# Mutating a minibinder against bacterial GDP-6-deoxy-D-mannose reductase

Target, GDP-6-deoxy-D-mannose reductase: MATIRKQKDRWQAMLHEKNAGRMKLLFTGANGFVGQHVQAALPCVQLPHGLDLRDRAALTAAVAAIQPDTVLHLAAQSFVPAAFENPRETFDINFYGTLNLLEALQAAEFKGRMLFVGSGDAYGQVEERDLPVREDHPLRPRNPYAVSKVAAEALCYQWSQTAGFEIVIVRPFNHIGPSQSPRFAIADFARQVTEIRLGLRAPVLQVGDIDVTRDFTDVRDVVRAYSLLLEQGRNGGIYNVCSGREYSIRDLLLRLITLAGVDATIEQDPARLRQAEQRRMVASFEALHRDTGWQPAISVEESLQDLLNDWTEQLQ

Starting binder: RYYFYPIEYDDDDDDAEKDLEYLMKRYRYEPVKLYGNNPGYLFYDKYGNPVYYYEPRSERFYQRRY

Computed backbone of the complex, before any changes:
Amino acid sequence: MATIRKQKDRWQAMLHEKNAGRMKLLFTGANGFVGQHVQAALPCVQLPHGLDLRDRAALTAAVAAIQPDTVLHLAAQSFVPAAFENPRETFDINFYGTLNLLEALQAAEFKGRMLFVGSGDAYGQVEERDLPVREDHPLRPRNPYAVSKVAAEALCYQWSQTAGFEIVIVRPFNHIGPSQSPRFAIADFARQVTEIRLGLRAPVLQVGDIDVTRDFTDVRDVVRAYSLLLEQGRNGGIYNVCSGREYSIRDLLLRLITLAGVDATIEQDPARLRQAEQRRMVASFEALHRDTGWQPAISVEESLQDLLNDWTEQLQ
Amino acid sequence: RYYFYPIEYDDDDDDAEKDLEYLMKRYRYEPVKLYGNNPGYLFYDKYGNPVYYYEPRSERFYQRRY
Repeated sequence: MATIRKQKDRWQAMLHEKNAGRMKLLFTGANGFVGQHVQAALPCVQLPHGLDLRDRAALTAAVAAIQPDTVLHLAAQSFVPAAFENPRETFDINFYGTLNLLEALQAAEFKGRMLFVGSGDAYGQVEERDLPVREDHPLRPRNPYAVSKVAAEALCYQWSQTAGFEIVIVRPFNHIGPSQSPRFAIADFARQVTEIRLGLRAPVLQVGDIDVTRDFTDVRDVVRAYSLLLEQGRNGGIYNVCSGREYSIRDLLLRLITLAGVDATIEQDPARLRQAEQRRMVASFEALHRDTGWQPAISVEESLQDLLNDWTEQLQ
Repeated sequence: RYYFYPIEYDDDDDDAEKDLEYLMKRYRYEPVKLYGNNPGYLFYDKYGNPVYYYEPRSERFYQRRY
């Protein structure tokens, strides 16, 4: 009861703040994990379902009909293997799709602010001596998806300096939270642990390479960061969105086991094994904090418990 | 005789339905039951070689390794 009431109070406070601002937020990328949390937390308007960002006429018409006050651009082709197979198409969607959106906003005489969602993958492989990674670190992307994000980021910066509207750029790192797909390691662990607790799986946890570290941020804190940057970010500013904390994947699994109260063995599944080139990752959110006061509010333990609760509801 | 390995997702811009639609629009595919009688989709390149497998229950994509 107290935990549910605290979350409801946070939700009501966010809604009150947005209503007082009277902002019409156009959001692209509505059906993904982050997009679902944006819709739950913020009043927003979506592009028509299935609208192809490469269709300039359809996009221009949709933007003109919506007349947004702010824009959150998250939509991308982010399936990396397909980006290697057809890099031109990924570039058409991610780079020229972003350009089409910018031109549509200009044609609609947009005067507000767009937040462009880039990627922490833009940095490429970061050496341990350069951790925590900061926004001034060189961009060395290692796949065509990441190249397209770097290119779109540069495009957004140029428009922020020359257009009649503002753009803020984010580079998010790993997320966790309720409703995350089990194709991601922590969500998969939460599913397996919950299945064991409910008697639906033998007490053996199947894992891949879990001796790496990553910077995880609860998706609800990420959405709050985006909301704050839409209001308080600097035009042309670039912000890491991250927790600033380095988590071992093995340690997070062990915390899930403890929280669920199960007794299980851990087995490495050869079918899940893929050795990561980036062994450690942690980033700095100092720029985000300096300009907005943002810092993570949801502990990793809370995120893990919420994941377990979410899977319990799904599996019952 | 195909070896399929799990795809790791480098970015949290994840939308498994979008990724599936992307592949379905661009690759020839067929429903199959590869493992454990679990239905999925097998995707073929333009030369007829299997290249991806999608498992709806786990929302996971697998890629053929050469």

All structures and changes in binding described here were predicted by computation, not measured.

## p.Asp14Ile/p.Ser58Met/p.Glu59Tyr

The binder's loop residue Asp14 made a main-chain hydrogen bond with target Phe33 and lay against Phe184. Binder Ser58 only grazed the target, while Glu59 hydrogen-bonded to target Ser181 and touched Pro182. The variant was a poorer predicted binder and was dropped. It could not be placed reliably on the target, so no contacts explained the loss.

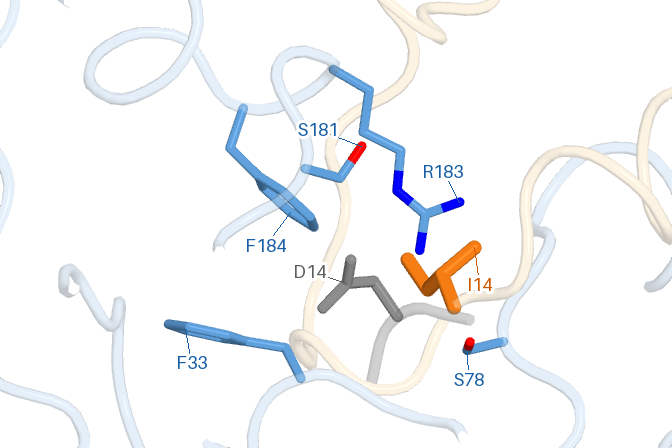
The p.Asp14Ile mutation, old side chain gray and new orange, with target residues including Phe33 and Phe184 in blue. Dashes in these pictures mark polar contacts in a single prediction; the text goes by what most predictions agree on, which may be fewer bonds.

## p.Pro6Glu/p.Asp14Ile/p.Leu23Phe

Here p.Asp14Ile came with mutations at Pro6, a strand residue resting on target Arg272, and Leu23, a helix residue against target Phe79. Predicted binding was about the same, and the baseline stood. Glu6 lost the Arg272 contact, Ile14 kept Phe184 but not the Phe33 bond, and Phe23 reached target Pro81 as well as Phe79. Isoleucine alone therefore probably did not explain the previous loss.

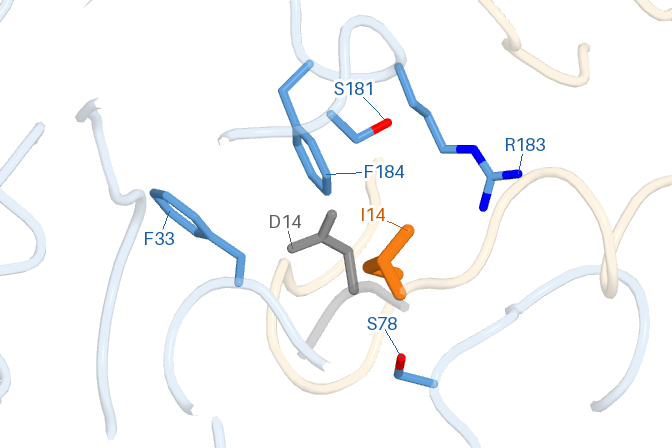
The p.Asp14Ile mutation beside target Phe33, Ser78 and Phe184.

## p.Tyr9Pro/p.Asp12Pro

In the loop preceding the binder's helix, Tyr9 lay against target Phe79, Arg183 and Phe184, and Asp12 against target His175. The two prolines gave a better predicted binder, which became the baseline.

Pro9 kept Arg183 and Phe184, and Pro12 kept His175, but the binder shifted. Its Asp10, Asp11 and Asp13 gained contacts with target Val80, Ser78 and Leu74, respectively, while its Asp14 left Phe33 and Phe184. Proline restricts the backbone, so the pair may have held the loop in a better-fitting shape.

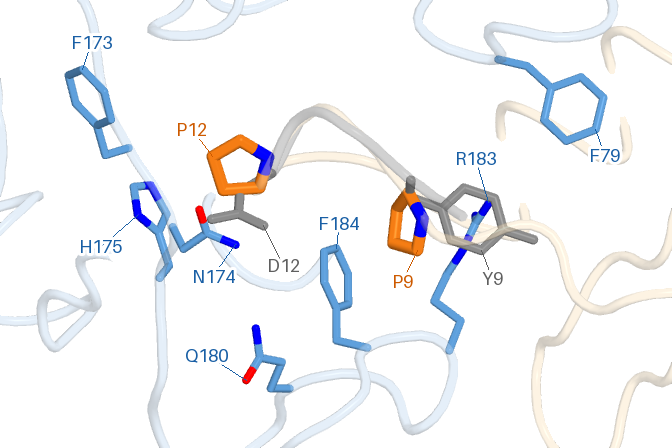
The p.Tyr9Pro/p.Asp12Pro mutations with target Phe79, His175, Arg183 and Phe184.

## p.Tyr27Phe/p.Arg60Tyr

Binder Tyr27 only brushed target Glu85. Arg60, on a binder strand, formed a salt bridge with target Asp188, bonded to the Pro182 backbone, touched Arg183 and sat near the like-charged Arg272. This was an equivalent predicted binder and was not kept. Phe27 stayed marginal, while Tyr60 packed against Arg183 and Arg272 and hydrogen-bonded to Asp188 and Arg272, perhaps compensating for the lost salt bridge.

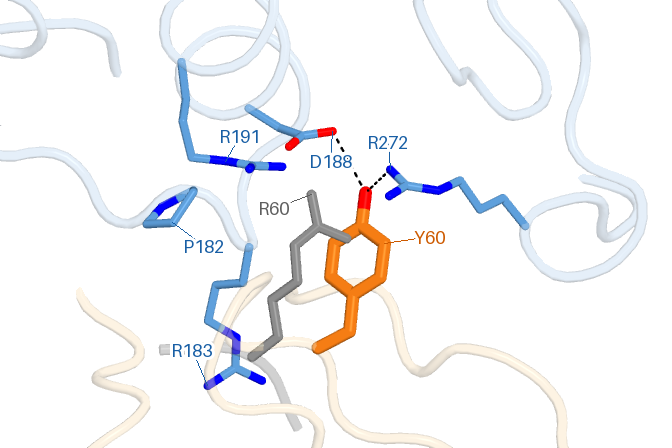
The p.Arg60Tyr mutation among target Arg183, Asp188 and Arg272.

## p.Asp15Ala/p.Asp19Glu/p.Glu59Leu

Binder Asp15 touched target Gly32, the helix residue Asp19 lay on target Phe79 and paired with Arg183, and Glu59 bonded to target Ser181. Mutating all three produced a far poorer predicted binder, which was discarded. No dependable binding mode emerged. The longer Glu19 may have disturbed the salt bridge, and a leucine side chain cannot hydrogen-bond, but the effects were not separable.

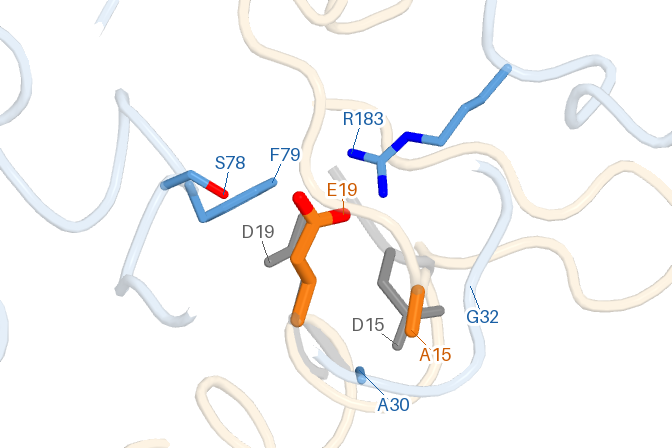
The p.Asp15Ala/p.Asp19Glu mutations laid onto the baseline's pose, near target Gly32, Phe79 and Arg183.

## p.Ile7Tyr/p.Asp15His

Ile7, in the binder's loop, nestled against target Phe79 and Pro81, and Asp15 against target Gly32. The result was a much poorer predicted binder, leaving the baseline in place. Its position on the target was uncertain. Tyrosine may have been too bulky there, although loss of Asp15, shared with the previous variant, was also a plausible cause.

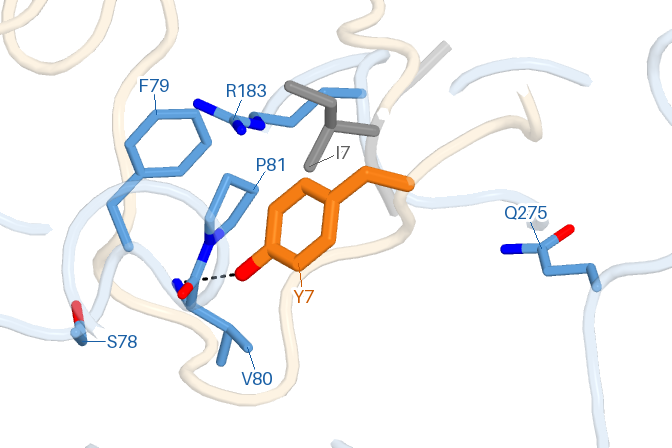
The p.Ile7Tyr mutation beside target Phe79, Val80 and Pro81.

## p.Asp19Tyr/p.Phe61Tyr

Binder Asp19 and Phe61 both met target Phe79 and Arg183, one from the helix and the other from a strand. With tyrosine at both, the design was a poorer predicted binder and was set aside. The modelled complex was too uncertain to interpret, though removing the charge that paired with Arg183 was one possible cost.

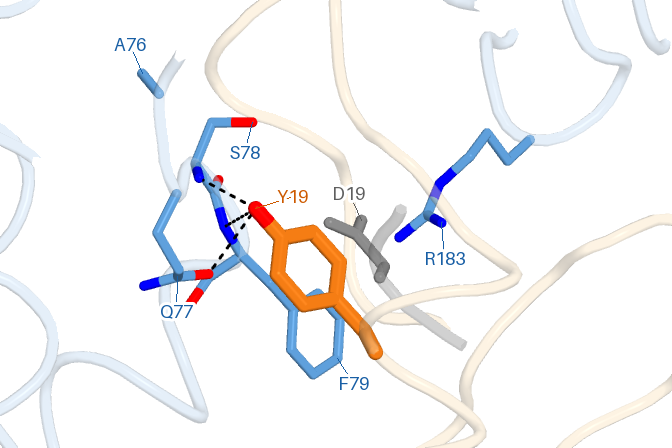
The p.Asp19Tyr mutation near target Phe79 and Arg183.

## p.Asp10Val/p.Asp14Ala

Binder Asp10 touched target Val80 and sat close to another carboxylate, target Asp121. Binder Asp14 now hydrogen-bonded to target Ser78. Replacing both acids made a far better predicted binder, and it became the baseline.

Val10 packed against target Val80, Asp121 and Tyr145, whereas Ala14 made little contact. Elsewhere, binder Tyr27 and Tyr52 gained hydrogen bonds to target Glu85. Trading charge repulsion for nonpolar packing at position 10 seemed the likeliest reason, though neither mutation was tried alone.

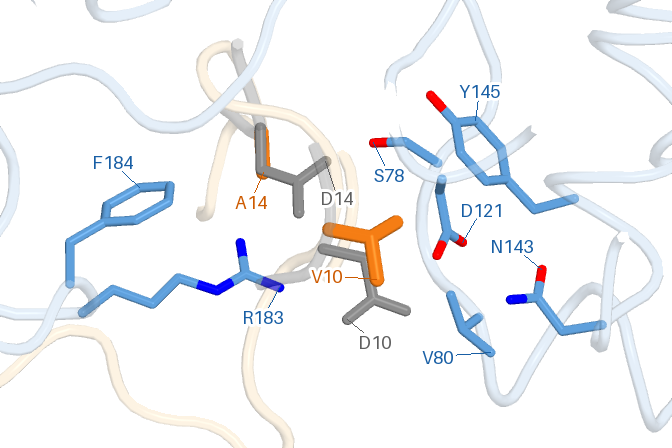
The p.Asp10Val/p.Asp14Ala mutations with target Ser78, Val80, Asp121 and Tyr145.

## p.Arg57Met/p.Phe61Leu

The binder's loop residue Arg57 lay near the like charge of target Arg191, while Phe61 spanned target Phe79 and Arg183. This variant proved a poorer predicted binder and was not carried forward. Met57 scarcely reached Arg191, and Leu61 kept Phe79 but lost Arg183. Losing the aromatic ring may have outweighed any relief of repulsion.

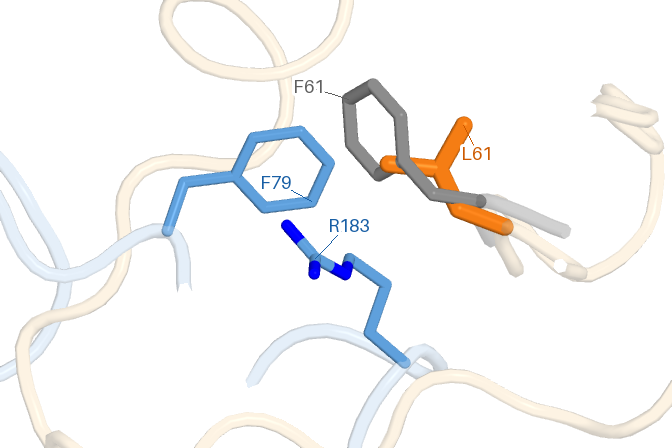
The p.Phe61Leu mutation with target Phe79 and Arg183.

## p.Asp13Asn/p.Arg57Lys/p.Ser58Thr

Binder Asp13 hydrogen-bonded to the backbone of target Phe33 and Val34 and touched Leu74. Arg57 still faced target Arg191, and Ser58 shared a main-chain bond with target Arg183. Together the mutations yielded a better predicted binder and were adopted into the baseline.

Asn13 bonded to the backbone of target Gly29, Phe33, Val34 and Gly35, while Lys57 and Thr58 behaved like their predecessors. An amide can donate as well as accept hydrogen bonds, which may have suited this glycine-rich stretch, although its contribution was not isolated.

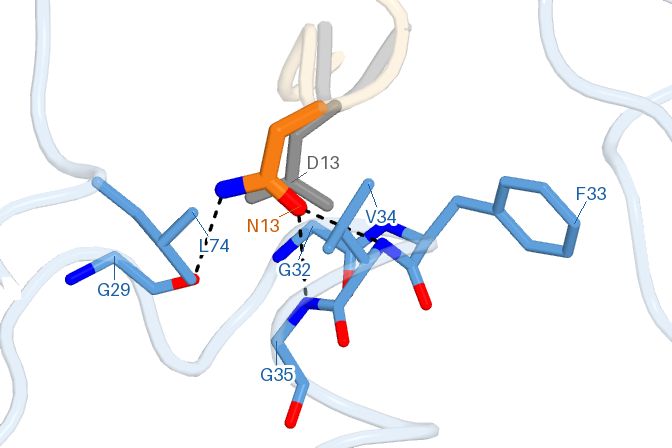
The p.Asp13Asn mutation beside target Gly29, Phe33, Val34 and Gly35.

## p.Pro6Gln/p.Ala16Trp

Binder Pro6 rested on target Arg272, and Ala16, in the helix, hardly reached target Arg183. Neither a better nor a poorer predicted binder resulted, so the baseline stayed. Gln6 exchanged that packing for hydrogen bonds with the backbone of target Arg183 and Ala271, apparently an even trade. Trp16 added little contact despite its size.

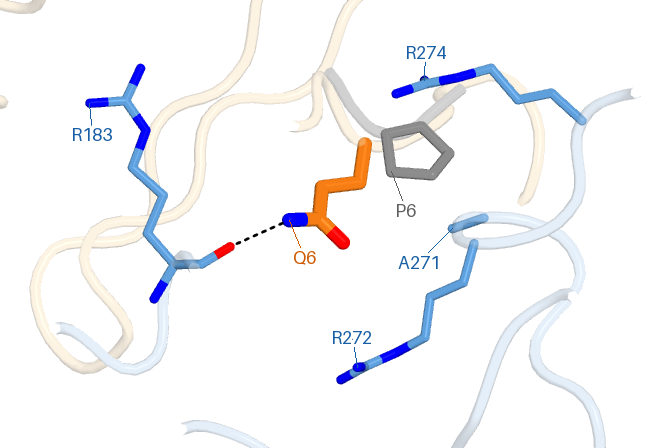
The p.Pro6Gln mutation near target Arg183, Ala271 and Arg272.

## p.Asp11Gly/p.Ala16Leu

Asp11 in the binder's loop lay against target Ser78, with Ala16 again on the fringe of target Arg183. The pair made a poorer predicted binder and was dropped. Gly11 retained only glancing contacts, and Leu16 remained peripheral. Since position 16 had accommodated tryptophan, lost packing or extra flexibility from glycine was the likelier explanation.

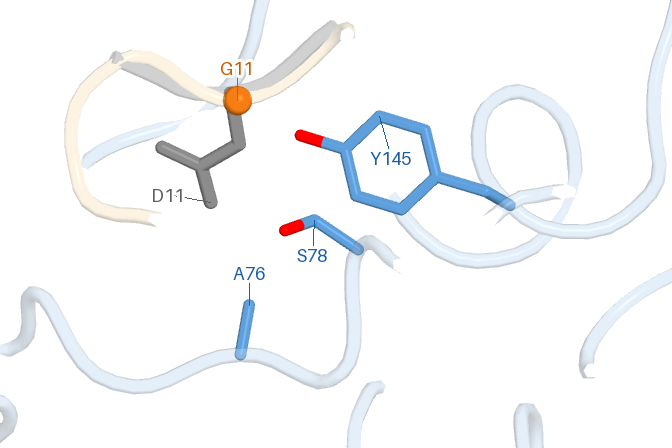
The p.Asp11Gly mutation with target Ala76, Ser78 and Tyr145.

## p.Thr58Ser/p.Arg65Gln

Binder Thr58 bonded through its main chain to target Arg183, and Arg65, near the binder's C terminus, bonded to the backbone of target Pro270. As a predicted binder the variant was comparable to the baseline, which was retained. Ser58 preserved the main-chain bond, suggesting that threonine's methyl group mattered little. Gln65 lost Pro270, perhaps offset by a new salt bridge between binder Lys57 and target Glu195.

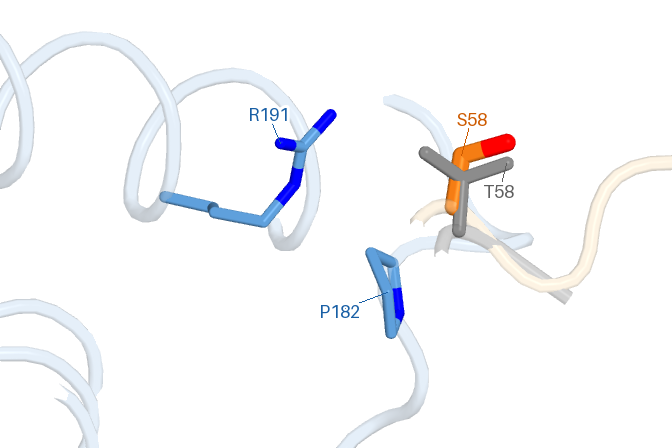
The p.Thr58Ser mutation near target Pro182 and Arg191.

## p.Tyr3Trp/p.Leu23Phe/p.Arg60His

Binder Tyr3 touched target Ala271, Leu23 met target Phe79, and Arg60 engaged target Asp188 and the Pro182 backbone. This combination was a far poorer predicted binder and was discarded.

Trp3 barely reached Ala271, Phe23 added target Pro81, and His60 kept the Pro182 bond but lost Asp188. Binder Tyr22 also lost target Phe79 and Glu85. Because Phe23 and the Asp188-bonding Tyr60 had each appeared in neutral variants, losing Asp188 was a reasonable, if unproven, explanation.

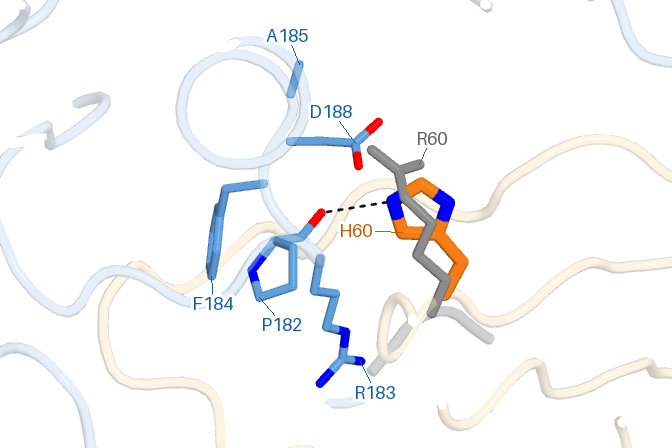
The p.Arg60His mutation among target Pro182, Arg183 and Asp188.

## The resulting design and what the target favored

The best design carried p.Tyr9Pro/p.Asp10Val/p.Asp12Pro/p.Asp13Asn/p.Asp14Ala/p.Arg57Lys/p.Ser58Thr. It was a far better predicted binder than the start, with a confidently modelled interface.

Final sequence: RYYFYPIEPVDPNADAEKDLEYLMKRYRYEPVKLYGNNPGYLFYDKYGNPVYYYEPKTERFYQRRY

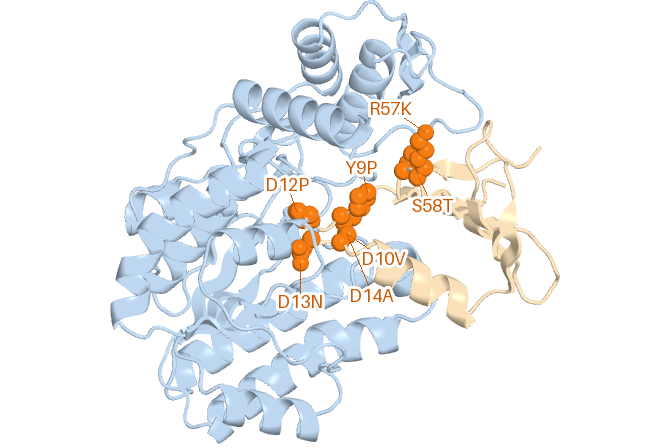
The final complex, with the target pale blue, the binder pale orange and the mutated side chains as orange spheres.

The predictions favored a less acidic, probably stiffer binder loop: prolines at 9 and 12, a small nonpolar residue at 10 beside target Val80 and Asp121, an amide at 13 for the target's Gly29 to Gly35 backbone, and alanine at 14.

They also favored keeping the binder's Ile7, Tyr22, Leu23 and Phe61 as a hydrophobic collar around target Phe79. Around it, binder Asp19 paired with target Arg183, Glu59 bonded to target Ser181, tyrosine hydroxyls met target Glu85, and position 60 appeared to need a side chain able to bond to target Asp188. Binder positions 6, 16 and 65 seemed more permissive.

The changes to avoid, all inferred from combined mutations, were an acid at 10, glycine at 11, histidine at 60, and the tested replacements of Ile7, Asp15, Asp19, Glu59 and Phe61.